Side-chain edits to a nanobody modelled against a DUF1902 protein

The starting design was a nanobody (VHH) that lay across helices and an exposed strand of a DUF1902 domain-containing protein from Eremococcus coleocola. Every structure and outcome described here came from computational prediction, not from measurement. Numbering is sequential along each chain and follows no antibody scheme.

Target sequence: MYYYFEKNKGKWHVKLDGKDKDLLDSFLQVEGASFADLIMDAIQEVKTSRQKSEFSGNTFSLNLDSNQALISDELGEQEIKLTSQDFISIFLFWSRLSRR

Starting design: QVQLQESGGGLVQPGGSLRLSCAASGRISSDDPMSWFRQAPGKEREFVAVAPGSGATNFYADSVQGRFTVSRDDAKNTVYLQMNSLKPEDTAVYYCAILVLENVYSATDYWGQGTQVTVSS

The binder's S35, F37, F47, V50 and F59 surrounded target F93, while the backbones of its Y60 and D62 hydrogen-bonded to target F5. In CDR2, T57 hydrogen-bonded to target D86. In CDR3, V104 and Y105 lay against the target helix bearing M40, and D109 formed salt bridges with target R96 and R100. Each trial was compared with the parent sequence, the best design up to that point, which stayed in place unless a variant improved on it.

The first trial changed S to T at position 35, V to F at 50 and P to L at 52, and was computed to be strongly unfavorable. The larger residues at 50 and 52 reached target F5 and D86, respectively, but the pose shifted and binder F47 and F59 lost target F93. Crowding was a plausible cause.

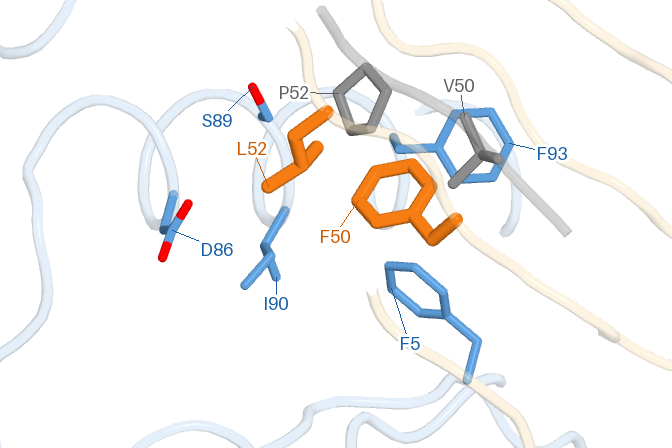
V to F at position 50 and P to L at 52 near target F5, D86, S89 and F93, with old side chains gray, new ones orange and target residues blue. Throughout, dashed lines are the polar contacts of just the one model drawn; a bond that most other predictions lack is treated as absent in the text.

Changing A to Y at position 56 and F to L at 59 was disfavored by the calculation. The tyrosine traded target Q85 for I88. The leucine kept target F5 and I90 and added S89 but lost Y3 and F93, suggesting that a ring bridged these aromatics better.

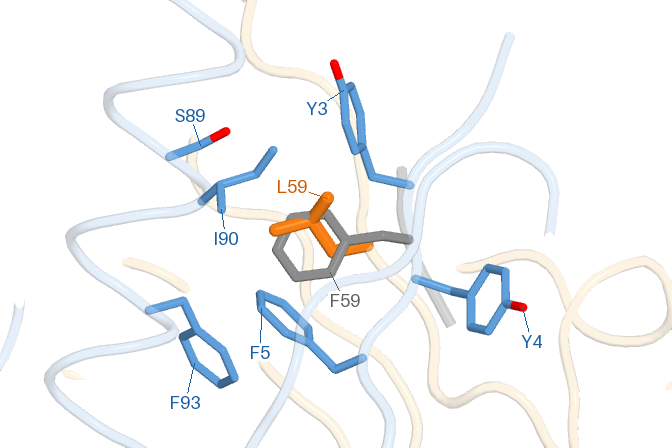
F to L at position 59, with target Y3, F5, I90 and F93.

L to F at position 101 with S to N at 106 was computed to be favorable and was carried forward. Neither original residue had touched the target steadily, and N106 still did not, but F101 rested on target L92. This hydrophobic contact was the likelier benefit, although the edits were not separated.

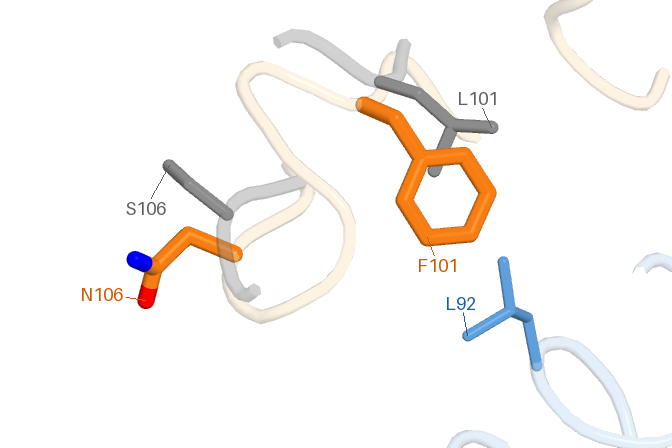
L to F at position 101 and S to N at 106, with target L92.

The calculation strongly disfavored V to S at position 104, T to A at 108 and D to K at 109. No reliable pose emerged. Serine may have been too small and polar to replace valine against target M40, I43, Q44 and K47, and lysine put a positive charge where aspartate had paired with target R96.

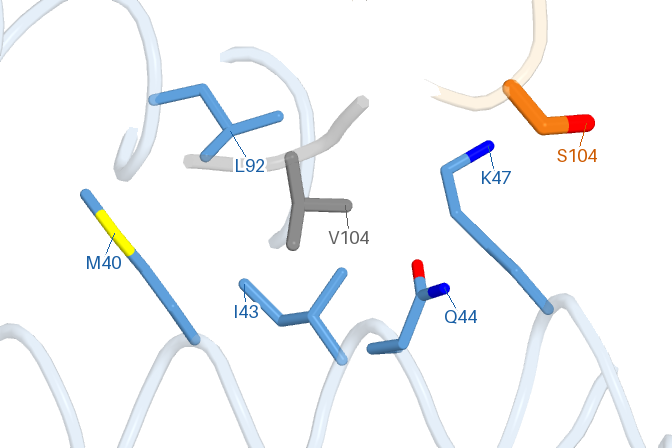
V to S at position 104, overlaid on the parent pose beside target M40, I43, Q44 and K47.

P to T at position 52 with N to V at 58 was computed to be unfavorable. Threonine only grazed target S89, where proline had sat firmly, and position 58 stayed marginal. Binder A56 and T57 also lost packing, so the proline may have helped to shape CDR2.

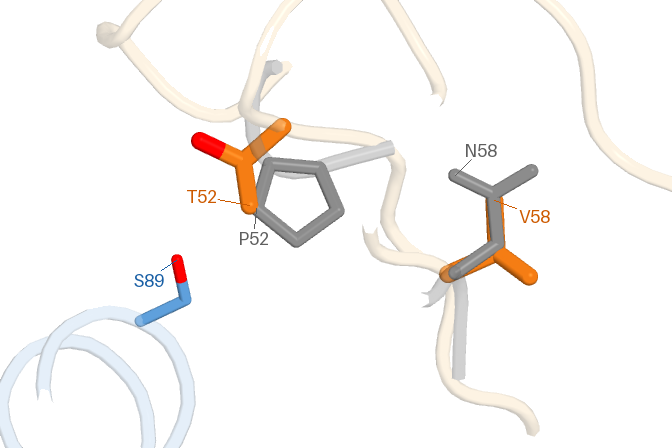
P to T at position 52 and N to V at 58, with target S89.

A trial of T to V at position 57 and V to D at 104 was strongly disfavored, and the binder could not be placed with confidence. The first edit removed a hydroxyl that had bonded to target D86. The second put a charge into a largely nonpolar contact around target M40 and I43. Either could have been costly.

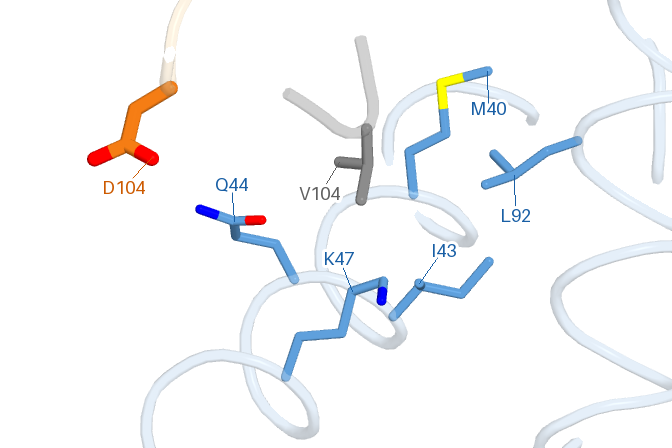
V to D at position 104, overlaid on the parent pose beside target M40, I43, Q44 and K47.

V to I at position 104 with A to D at 107 was computed to be roughly neutral and was not retained. D107 replaced a backbone hydrogen bond to target R96 with salt bridges to R96 and R99. However, I104 touched only target A36 and M40, and binder Y105 lost its hold on target M40 and D41. Gains and losses may have cancelled.

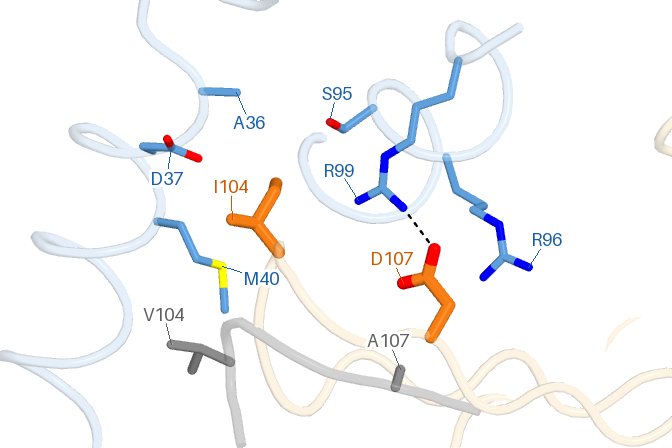
V to I at position 104 and A to D at 107 near target A36, M40, R96 and R99, with the old binder overlaid on the new pose.

Changing P to W at position 52 and F to M at 101 was computed to be very unfavorable. Methionine kept the contact with target L92. Tryptophan reached beyond target S89 to F93, which binder F59 then lost, as though the two rings competed for space.

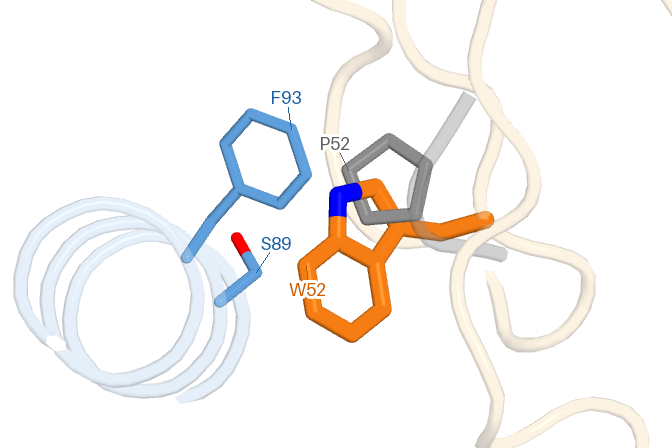
P to W at position 52, with target S89 and F93.

Y to P at position 105 with D to T at 109 was heavily disfavored and gave no dependable pose. Proline offered neither the aromatic ring that had covered target M40 nor the hydrogen bond to D41, and it may have distorted CDR3. Threonine could not form the salt bridge to target R96.

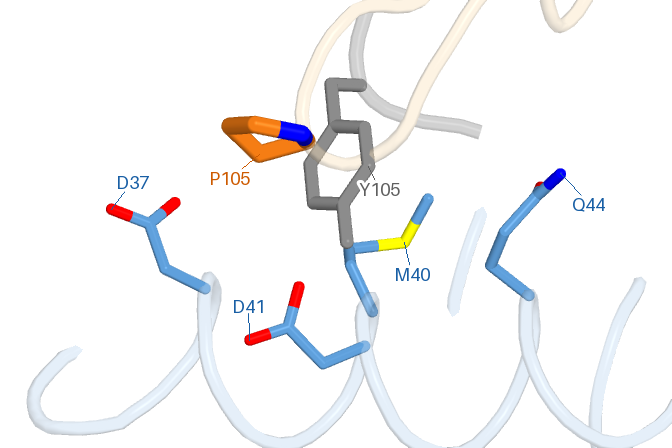
Y to P at position 105, with target D37, M40, D41 and Q44.

The calculation disfavored A to G at position 56 with D to T at 109. Without alanine's methyl group, position 56 merely brushed target Q85, D86 and S89. T109 gave up the salt bridge to target R96 and made no steady contact in return.

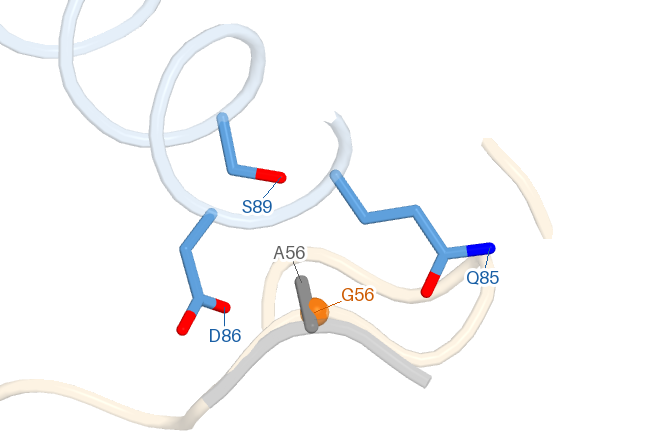
A to G at position 56, with target Q85, D86 and S89.

S to V at position 35, T to P at 57 and L to K at 99 were together computed to be strongly unfavorable. The pose became uncertain. Proline lacked both the hydroxyl and the backbone NH available for bonding to target D86, lysine risked repulsion from target R96, and valine added bulk beside target F93. Their effects could not be separated.

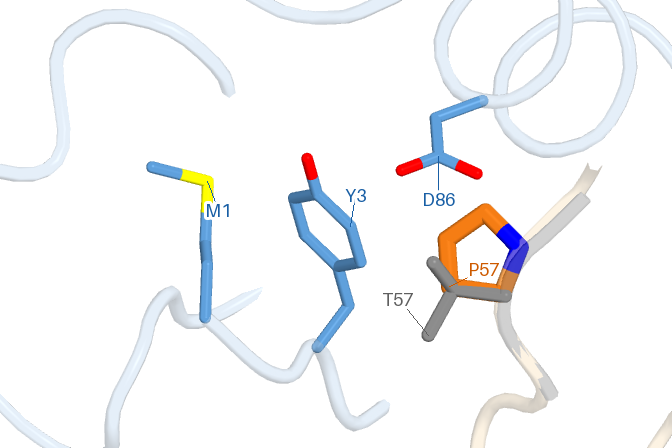
T to P at position 57, overlaid on the parent pose beside target Y3 and D86.

V to P at position 104, A to D at 107 and D to T at 109 were disfavored by the calculation. D107 again paired with target R96 and R99, but T109 lost its contact and P104 kept only target Q44. The added salt bridges apparently did not make up for these losses.

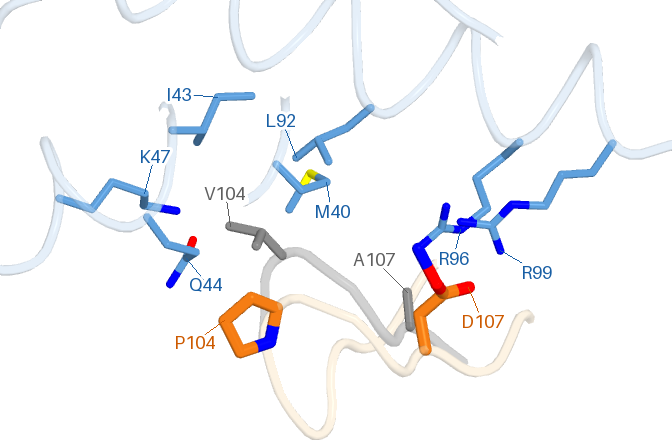
V to P at position 104 and A to D at 107, with target M40, Q44, R96 and R99.

T to I at position 57 with Y to I at 105 was computed to be highly unfavorable. I57 kept target Y3 and the backbone bond to D86 but lost the side-chain bond. I105 left target M40 and scarcely reached D41. Nonpolar bulk seemed a poor substitute for hydroxyl groups facing aspartates.

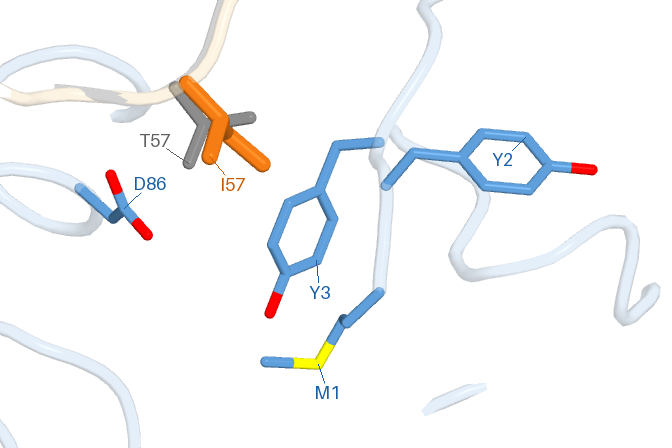
T to I at position 57, with target Y3 and D86.

The calculation disfavored V to I at position 104 with Y to R at 105. Arginine stayed on target M40, formed a salt bridge with D41 and bonded to the D37 backbone. Isoleucine exchanged target M40 and K47 for L92, and binder F59 lost target F93. Complementary charge was apparently not enough to offset this repacking.

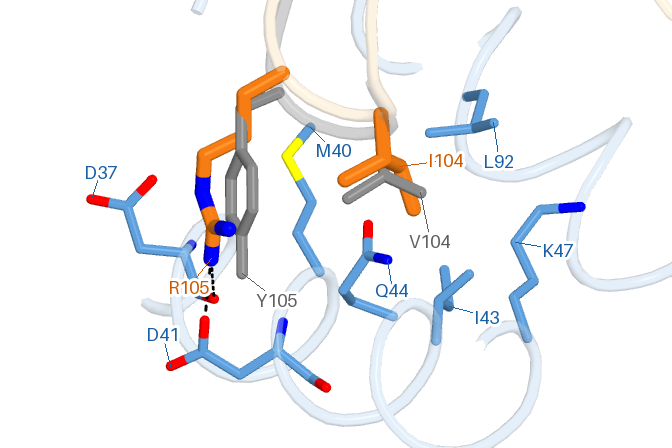
V to I at position 104 and Y to R at 105, with target D37, M40, D41 and L92.

G to R at position 55 with Y to N at 105 was strongly disfavored. Arginine gained only a glancing contact with target Q85. Asparagine, though polar, was probably too short to cover target M40 and bond to D41 as tyrosine had. Binder F59 again lost target F93.

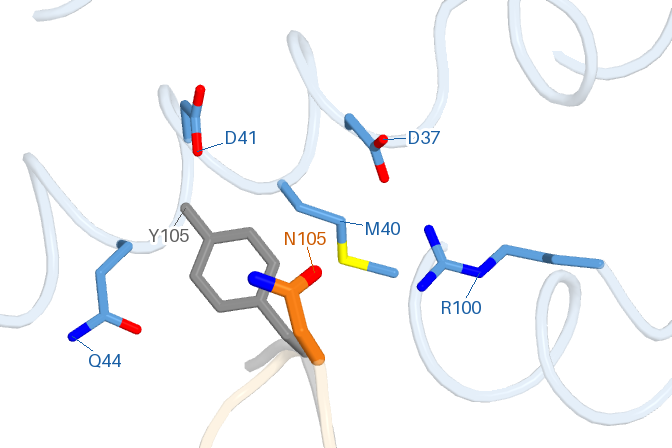
Y to N at position 105, with target D37, M40 and D41.

P to F at position 33 with L to W at 99 was favored by the calculation, and this variant became the parent sequence. Proline had made no steady contact, whereas F33 lay against target S89, L92 and F93. W99 kept target R96 and added F93. Both rings thus covered more of a largely hydrophobic helix face.

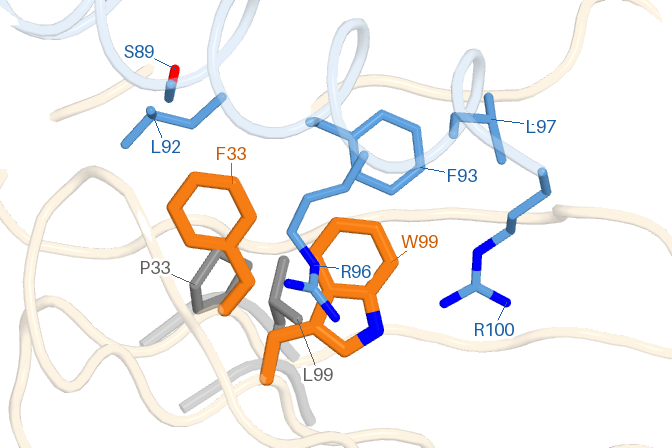
P to F at position 33 and L to W at 99, with target S89, L92, F93 and R96.

A to G at position 56 with W back to L at 99 made little computed difference and was not adopted. G56 loosened from target Q85, and L99 kept target R96 but not F93. That the tryptophan could go without clear cost suggested that F33 had supplied most of the preceding gain.

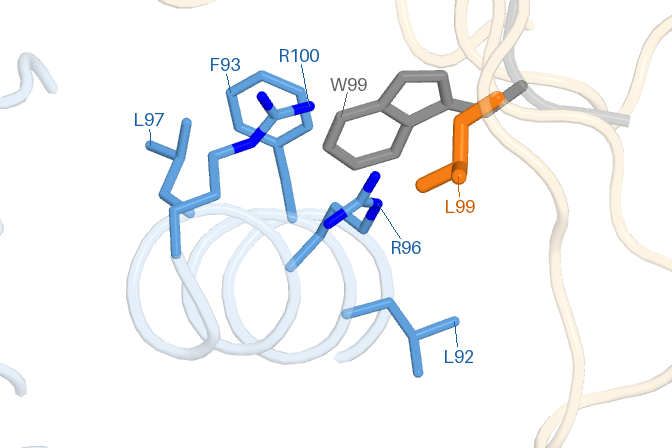
W to L at position 99, with target F93 and R96.

N to T at position 58, W to L at 99 and D to Y at 109 were computed to be favorable and were carried forward. T58 made no steady contact, and L99 again gave up target F93. Y109 only skimmed target F93 and R96, forfeiting the salt bridges to R96 and R100. Binder Y105 regained packing on target D41 and made a backbone hydrogen bond with R96, while CDR2 lost some contacts. These changes did not clearly explain the gain, but the salt bridges appeared dispensable here.

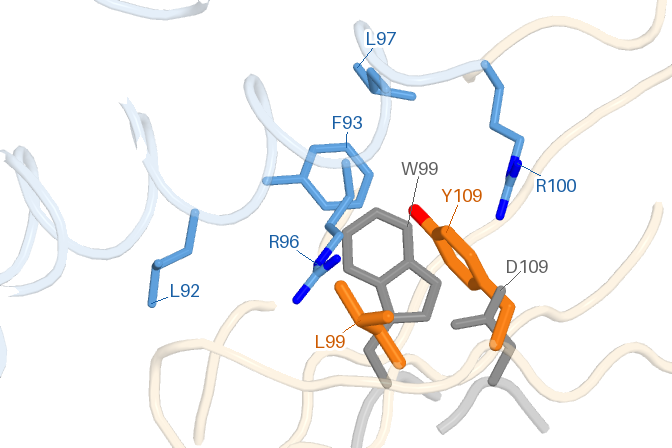
W to L at position 99 and D to Y at 109, with target F93, R96 and R100.

This variant was the best overall, with a confidently predicted interface, and the calculation strongly favored it over the start. It differed from the starting design by carrying F33, T58, F101, N106 and Y109.

Final design: QVQLQESGGGLVQPGGSLRLSCAASGRISSDDFMSWFRQAPGKEREFVAVAPGSGATTFYADSVQGRFTVSRDDAKNTVYLQMNSLKPEDTAVYYCAILVFENVYNATYYWGQGTQVTVSS

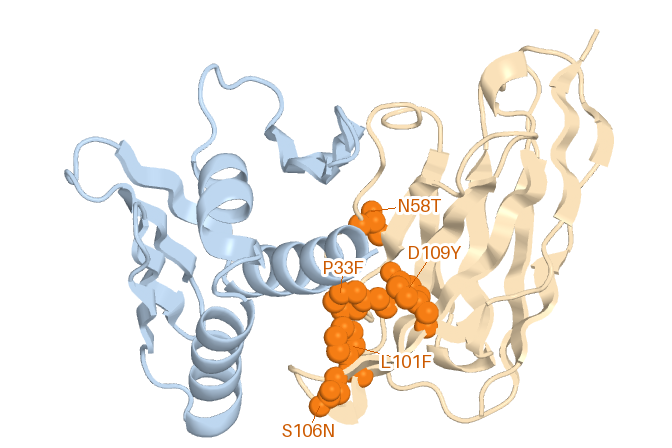
The whole final complex, with the target pale blue, the binder pale orange and side chains that differ from the start as orange spheres.

The predictions favored a binder that covered target L92 and F93 with aromatic side chains at positions 33 and 101, while keeping F37, F47 and F59 and the backbone bonds from Y60 and D62 to target F5. They also favored a compact V50 and P52, a threonine at 57 to bond with target D86, a small hydrophobic residue at 104 against target M40 and I43, and a tyrosine at 105 to span target M40 and D41. Beside target R96, leucine sufficed at 99, and position 109 did not have to be acidic. Since edits were always combined, these preferences remained inferences. The changes to avoid were added bulk at 50 or 52, polar residues at 104, replacement of T57 or Y105, and lysine facing the target's arginines.